# Side-chain swaps in an antibody against Flowering-promoting factor 1

An arginine in a loop of Flowering-promoting factor 1, a protein from rosids, meets both chains of the antibody Fv examined here. Around it lie tyrosines, aspartates and a proline. Every structure and binding effect below is computed, and none is measured.

Target: MSGVWTFKNGVMRLVENPQGETSSRKKALVHLPSGEVVSSYSMLEEILTGLGWERYYGRDPDLFQFHKRSSIDLISLPGDFSKFNSVHMYDIVIKNPNIFHVRDT

Starting Fv: VH: QVQLQQPGADLVRPGVSVKLSCKASGYFSLISTFNWVKQRPGQGLEWIGMIYPYTGTKRLSQKFKDKATLTVDKSSSTAYMQLSSPTSEDSAVYYCARDDPSGGGLAYWGQGTLVTVSA VL: DIVLTQSPASLTVSLGQRATISCRASKSVYRWYANLLEWYQQKPGQPPKLLIYRASYLDSGIPARFSGSGSRTDFTLTINPVEADDVATYYCQQSSSYSETFGGGTKLEIK

The predicted pose of the binder on its target:
Amino acid sequence: MSGVWTFKNGVMRLVENPQGETSSRKKALVHLPSGEVVSSYSMLEEILTGLGWERYYGRDPDLFQFHKRSSIDLISLPGDFSKFNSVHMYDIVIKNPNIFHVRDT
Amino acid sequence: QVQLQQPGADLVRPGVSVKLSCKASGYFSLISTFNWVKQRPGQGLEWIGMIYPYTGTKRLSQKFKDKATLTVDKSSSTAYMQLSSPTSEDSAVYYCARDDPSGGGLAYWGQGTLVTVSA
Amino acid sequence: DIVLTQSPASLTVSLGQRATISCRASKSVYRWYANLLEWYQQKPGQPPKLLIYRASYLDSGIPARFSGSGSRTDFTLTINPVEADDVATYYCQQSSSYSETFGGGTKLEIK
Repeated sequence: MSGVWTFKNGVMRLVENPQGETSSRKKALVHLPSGEVVSSYSMLEEILTGLGWERYYGRDPDLFQFHKRSSIDLISLPGDFSKFNSVHMYDIVIKNPNIFHVRDT
Repeated sequence: QVQLQQPGADLVRPGVSVKLSCKASGYFSLISTFNWVKQRPGQGLEWIGMIYPYTGTKRLSQKFKDKATLTVDKSSSTAYMQLSSPTSEDSAVYYCARDDPSGGGLAYWGQGTLVTVSA
Repeated sequence: DIVLTQSPASLTVSLGQRATISCRASKSVYRWYANLLEWYQQKPGQPPKLLIYRASYLDSGIPARFSGSGSRTDFTLTINPVEADDVATYYCQQSSSYSETFGGGTKLEIK
């Protein structure tokens, strides 16, 4: 894994290595308990809700967000699933140990 | 018990900037925002803007971009709104409010500060 | 800015009757699988009080005689049955854009 974890707007984010070309193949977020690729925000919301995450209806209309009431953790995703990329996927992995895995497709 | 404390009143001379405060006490989520709302006597509510207290990131409505400045002091859990160059049009009650992150609505309100701009 | 038009501006009902207040948005307030529209009650000399969030969810401690419905651009607050304590001005609000807005208010009176 190449990149730097940053903290911005209350969120730890992986900033990918700017080598871009090494990622010509798309990455996928795998839900380890089911073995399935996360293919939609509807699926992701169902999984995260089961892990104790709740939707956060914040004041940034471009973000699709989740929080835990007793934690500072915030998952902040682009509203458009087509913009969901490996930076977001690795953030989900770190915040949910042993639940998700990022792989090449 | 969560509370938002605002001074009850502030008498302001025209053209002299005023800084309104809103102190939060009790538990608030770090991702909850401070919001400011204006209400002139006998009139409706106007959203001024909001600020994320943890990062200082802010947004203002177009109407208030050049009128209001939002800041926050995290160590005292206090939000501030500065009104520049006040005129009689700025005489109003100014509320601060905070959202409940789960619902998204402004669940917590201060009692408001009555600002009166007069000579 | 999204304009929220409330109707009627003023409403008079008898105790025990149903009150219906409309809020129409100039642009859809639906984002991320939710209608980002709230309803508030305000009594004279008091701050607004949250009643309904995300169009139809009752805030904690609000009586079930308050309900909200609608989607995207057309929303309704219903009070049934109306009680004396409900004399107030009611506002809708949207938070679906970078510049949030309130409706103009609907004053509810009893008689």

The prefixes H: and L: mark the binder's heavy and light chains, numbered sequentially rather than by an antibody scheme. Unprefixed residues, including that arginine, R59, belong to the target. Each design is built on and compared with the incumbent, the best design so far.

## Design 1: H:T33H + H:D100R + L:Y98D

H:T33 in CDR-H1 rests against R59, while H:D100 in CDR-H3 has no lasting target contact. L:Y98 in CDR-L3 hydrogen-bonds to D60 and D62 and lies against P61 and D62.

With these swaps, the binder is predicted to hold the target more loosely. No reliable pose emerges. An aspartate near D60 and D62 could be repelled, as could an arginine near R59, but neither swap is tested alone.

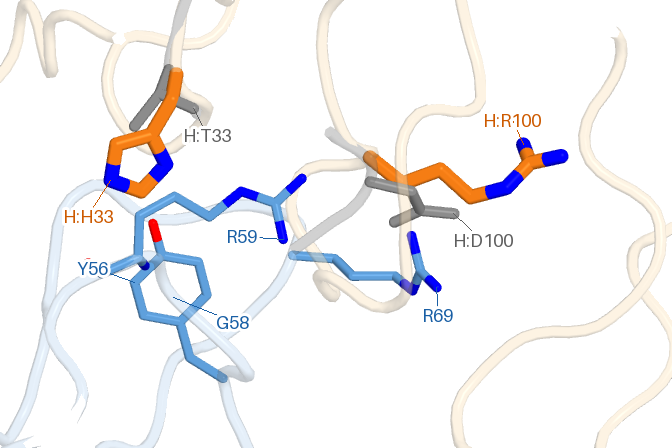
H:T33H + H:D100R laid onto the earlier pose near Y56, G58, R59 and R69, with old side chains gray, new ones orange and target residues blue. Here and below, any dashes link polar atoms that lie close in one sampled model; the text goes by what most predictions agree on, which may be fewer bonds.

## Design 2: H:Y52H + H:P101V

H:Y52 in CDR-H2 hydrogen-bonds to the R59 backbone. H:P101 in CDR-H3 sits against Y56 and shares a backbone hydrogen bond with Y57.

The computed effect on binding is favorable, and this becomes the incumbent. H:H52 touches M12, while H:V101 contacts Y56 and H67 and hydrogen-bonds to H67 through its backbone. H:D99 gains a hydrogen bond to Y56 and H:T55 reaches W5, though H:R59 and L:R54 lose hydrogen bonds. Removing proline may let the loop settle differently, but the credit belongs to the pair.

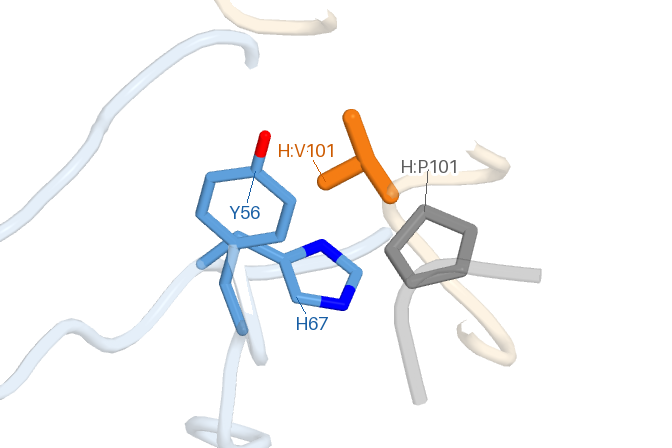
H:P101V with Y56 and H67.

## Design 3: H:V101I + L:Y33L

H:V101 lies against Y56 and H67, and L:Y33 in CDR-L1 against S42 and F64.

This variant is expected to bind on par with the incumbent, which stays. H:I101 keeps both neighbors without the hydrogen bond to H67, and L:L33 only grazes S42 and E45. Contacts with M12 and L63 lapse elsewhere. Both positions seem to tolerate aliphatic replacements.

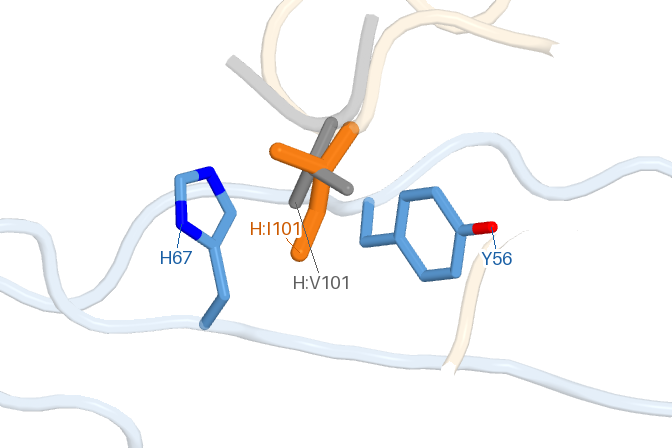
H:V101I with Y56 and H67.

## Design 4: H:I31Y + L:L36F

H:I31 in CDR-H1 nestles against Y56 and L74, its backbone hydrogen-bonded to Y56. L:L36 in CDR-L1 leans on Y57.

Once both are swapped, the modelled grip loosens. The binder's placement is uncertain. Either aromatic ring might crowd a space that suits a smaller, branched side chain.

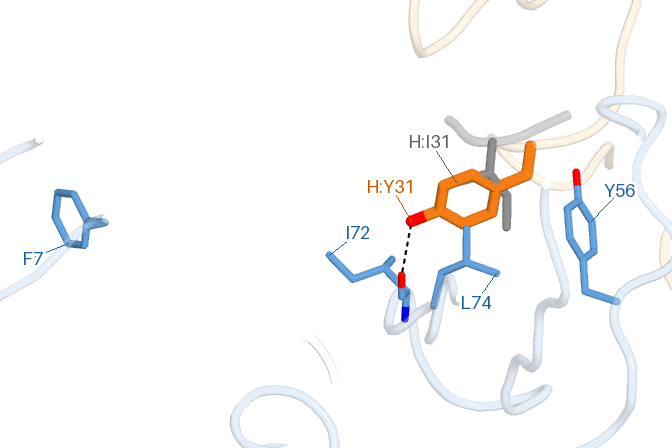
H:I31Y with F7, Y56, I72 and L74.

## Design 5: H:T33E + H:Y54H + L:Y98F

In the incumbent, H:T33 contacts R59, H:Y54 in CDR-H2 contacts M12, and L:Y98 brushes P61.

The predicted effect is strongly unfavorable, with no dependable pose. Glutamate beside R59 looks attractive by charge, but a salt bridge also needs room and suitable geometry. The loss could equally come from replacing either tyrosine.

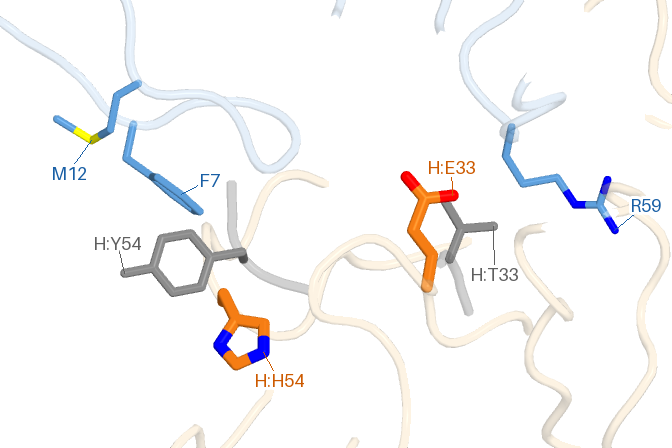
H:T33E + H:Y54H with F7, M12 and R59.

## Design 6: H:S102A

H:S102 in CDR-H3 makes only glancing contact with E54, H67 and R69.

Weaker binding than the incumbent's is expected. H:A102 skims R55, Y57 and H67, while H:M50 loses R59 and H:D99 loses its hydrogen bond to Y56. The serine hydroxyl, hydrogen-bonded to the target in the starting design, may help position the loop among these polar neighbors.

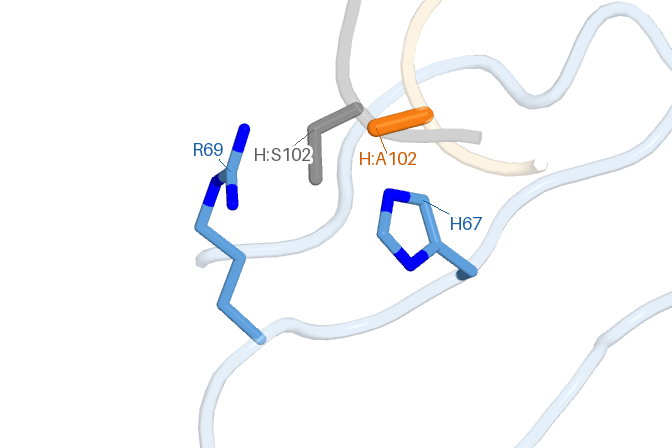
H:S102A with H67 and R69.

## Design 7: H:T33L + L:R54Y

H:T33 borders R59, and L:R54 in CDR-L2 lies along Y57.

With this pair in place, the binder is predicted to bind much more loosely, and its pose is unresolved. Histidine, glutamate and leucine at H:33 all appear in losing designs. Space beside R59 may be tight, though other swaps accompany each one.

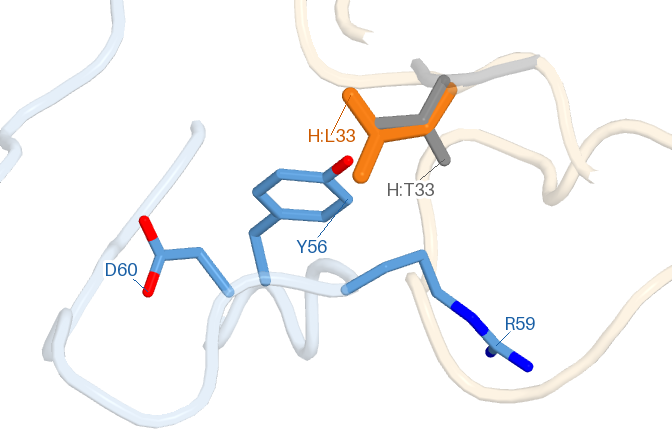
H:T33L laid onto the earlier pose near Y56, R59 and D60.

## Design 8: H:N35D + H:Y54R + L:A34L

H:N35 in CDR-H1 just reaches R59, H:Y54 rests on M12, and L:A34 in CDR-L1 sits against Y57.

The computed effect is a large loss of binding, without a trustworthy pose. Leucine may not fit where alanine meets Y57, and arginine may suit the nonpolar surroundings of H:54 poorly. The causes cannot be separated.

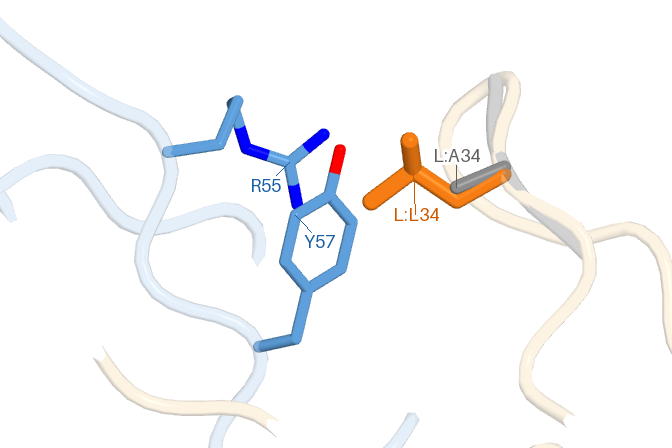
L:A34L laid onto the earlier pose near R55 and Y57.

## Design 9: H:L106R

H:L106 in CDR-H3 presses against R59.

This variant is expected to bind far more weakly than the incumbent. It finds no convincing placement. The swap stands alone, and a likely explanation is that it replaces a nonpolar support for R59 with a long side chain of like charge.

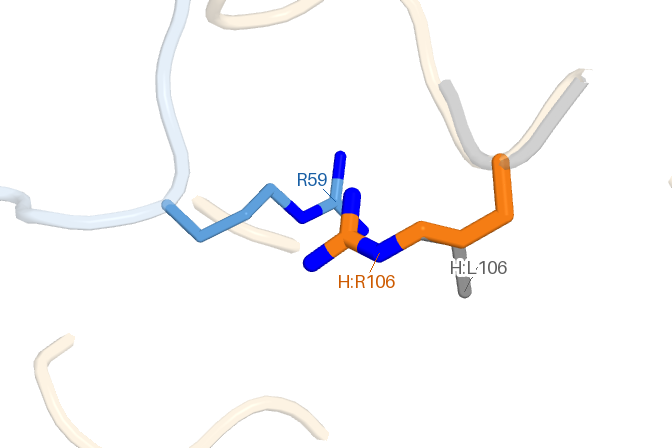
H:L106R laid onto the earlier pose near R59.

## Design 10: L:S97L

L:S97 in CDR-L3 lightly touches P61.

Once leucine is introduced, predicted binding loosens and the pose becomes uncertain. So faint a contact does not explain the loss, though added bulk could disturb the loop.

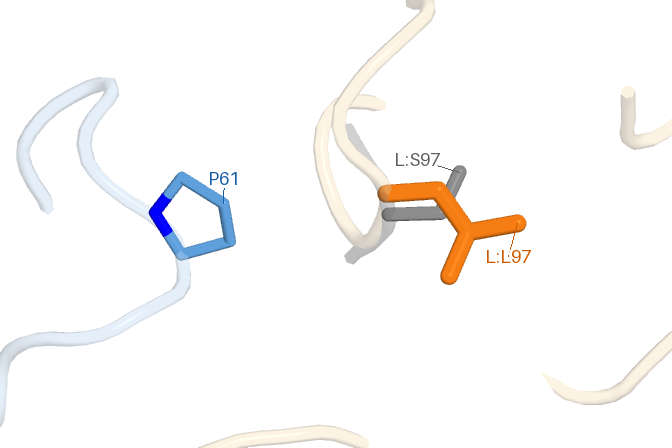
L:S97L with P61.

## Design 11: H:V101H + L:R54M

H:V101 contacts Y56 and H67, with a backbone hydrogen bond to the latter. L:R54 flanks Y57.

The modelled effect is strongly unfavorable, and no pose can be trusted. A polar ring may fit poorly where valine and isoleucine are accommodated, although the methionine could also contribute.

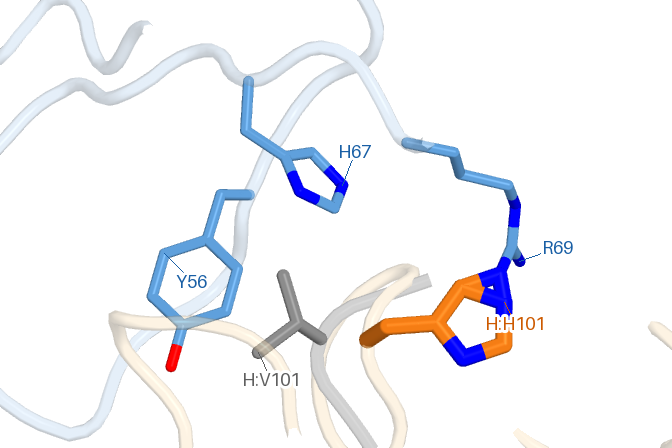
H:V101H with Y56, H67 and R69.

## Design 12: H:I31V + L:Y33R + L:R54V

H:I31 contacts Y56 and L74, L:Y33 contacts S42 and F64, and L:R54 contacts Y57.

Binding is expected to roughly match the incumbent's, so the swaps are dropped. L:R33 keeps its neighbors and forms a salt bridge with E45 on the helix. Both valines retain their packing, though the H:31 backbone bond to Y56 disappears. CDR-H3 gains backbone bonds to Y57 while contacts with M12, Y56 and R59 lapse, so gains and losses may cancel. Arginine at L:54 appears dispensable here.

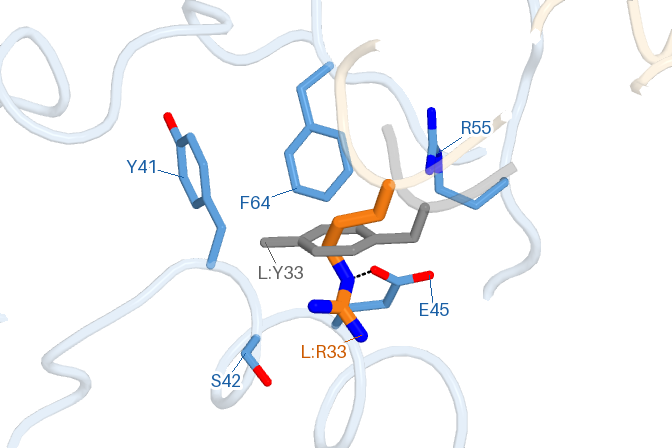
L:Y33R with Y41, S42, E45, R55 and F64.

## Design 13: H:D99E

H:D99 in CDR-H3 hydrogen-bonds to Y56 and lies against R59.

With glutamate here, the binder is predicted to bind more loosely. H:E99 keeps the Y56 bond but loses R59, and a new bond from H:S102 to R69 does not compensate. The charge is unchanged, so the extra methylene probably spoils the fit.

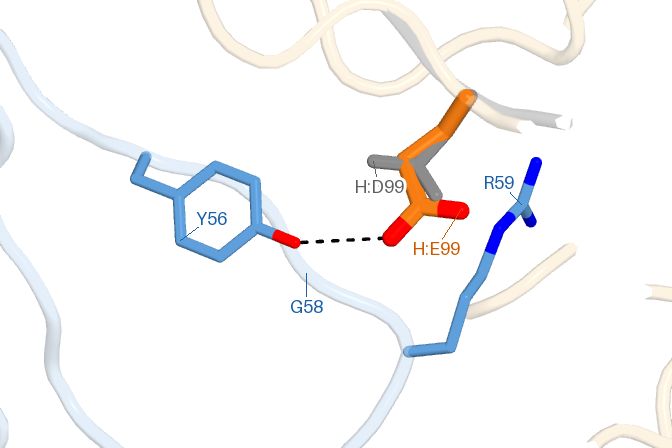
H:D99E with Y56, G58 and R59.

## Design 14: H:I31L

H:I31 packs against Y56 and L74 and hydrogen-bonds to Y56 through its backbone.

The computed effect is favorable, and this becomes the incumbent. H:L31 keeps those contacts and adds H67. Hydrogen bonds appear from H:H52 to Y56, H:N35 to R59, and H:R59 to the target's R59 backbone, while contacts with F7 and M12, and that of H:M50 with R59, fade. Leucine branches farther from the backbone than isoleucine or valine, and may fill this patch better without tyrosine's bulk.

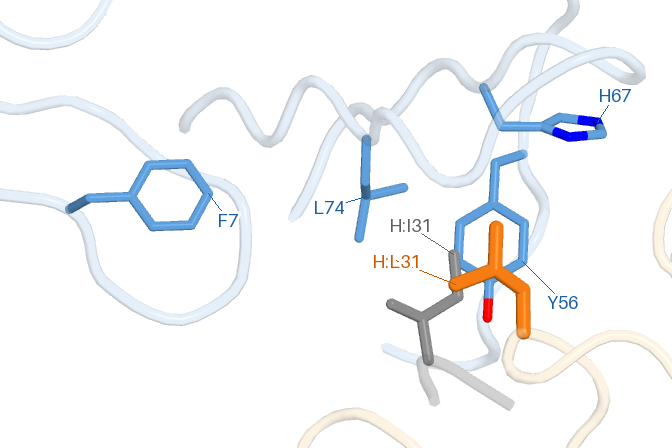
H:I31L with F7, Y56, H67 and L74.

## Design 15: H:Y54L + L:W32L + L:Y33L

H:Y54 now grazes G10 and I72, and L:Y33 contacts Y41 and F64. L:W32 in CDR-L1 covers P61, D62, L63, F64 and G79, hydrogen-bonding to the P61 and L63 backbones and, through its own backbone, to R55.

This variant is predicted to bind more strongly, and it takes over as incumbent. H:L54 settles on I72, and L:L33 meets Y41, S42 and F64. L:L32 keeps the R55 bond and all the packing except D62, but gives up the bonds to P61 and L63. L:R31 gains a salt bridge with D80, while H:R59 loses its hydrogen bond.

Leucines may fit these largely nonpolar surfaces more closely than the rings do. No single swap can be credited, and L:Y33L also appears in the neutral design 3.

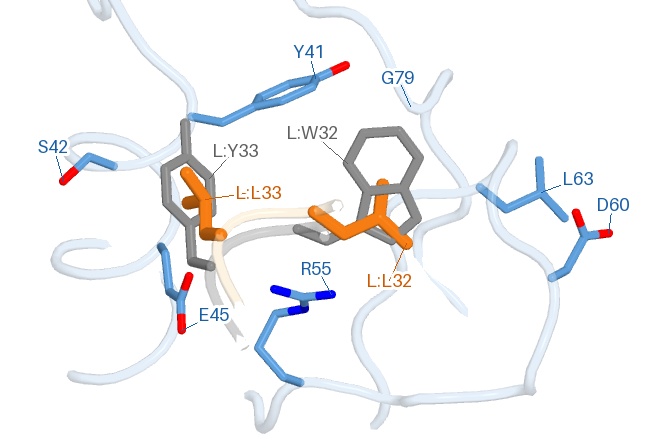
L:W32L + L:Y33L with Y41, S42, E45, R55, D60, L63 and G79.

## Design 16: H:G103K

H:G103 in CDR-H3 has only marginal contact with Y57.

With lysine here, the binder is predicted to bind about as before, and the incumbent stays. H:K103 also just skims Y57, perhaps pointing toward solvent. Nearby, H:V101 bonds to the Y57 backbone, H:S102 bonds to E54 and H:D99 touches R59, without a clear net benefit.

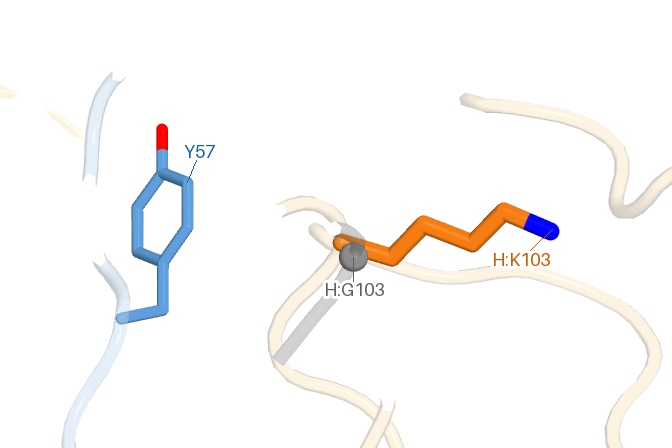
H:G103K with Y57.

## What this target wants from a binder

Design 15 is the best overall, carrying H:I31L + H:Y52H + H:Y54L + H:P101V + L:W32L + L:Y33L. Its interface is modelled with confidence, and its predicted binding is far better than the starting design's.

Final Fv: VH: QVQLQQPGADLVRPGVSVKLSCKASGYFSLLSTFNWVKQRPGQGLEWIGMIHPLTGTKRLSQKFKDKATLTVDKSSSTAYMQLSSPTSEDSAVYYCARDDVSGGGLAYWGQGTLVTVSA VL: DIVLTQSPASLTVSLGQRATISCRASKSVYRLLANLLEWYQQKPGQPPKLLIYRASYLDSGIPARFSGSGSRTDFTLTINPVEADDVATYYCQQSSSYSETFGGGTKLEIK

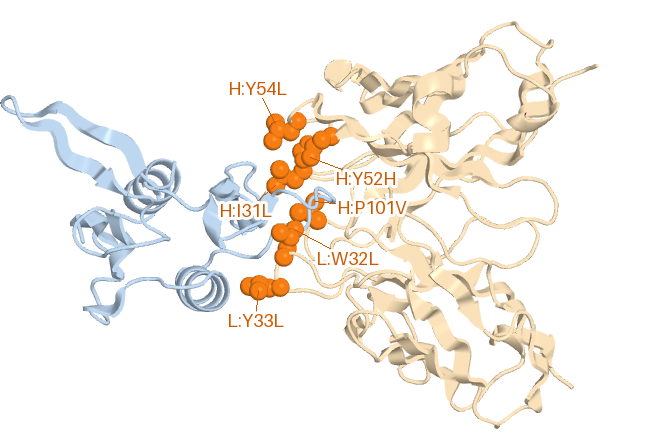
The final complex, with the target pale blue, the binder pale orange and side chains that differ from the start as orange spheres.

The predictions favor medium-sized aliphatic side chains on the target's nonpolar patches. H:L31 covers Y56, H67, I72 and L74, flanked by H:V101 on Y56 and H:L54 on I72. L:L32 and L:L33 share F64 and the surface around it, and L:L36 and L:R54 rest against Y57. Among the retained swaps, only H:I31L is shown to help on its own.

Around R59, they favor nonpolar support from H:L106, a backbone hydrogen bond from H:G104 and a negative charge from L:E100. The acidic residues take positive partners, with H:R59 at D60 and L:R31 at D62 and D80. Hydrogen-bonding side chains complete the site, H:H52 at Y56 and L:Y98 at D62.

The predictions argue against a positive charge at H:106, a longer acid at H:99, removing the hydroxyl at H:102 and leucine at L:97. Less certainly, because those swaps come in combinations, they disfavor larger residues at H:33 and L:34 and aromatic rings at H:31, H:101 and L:36.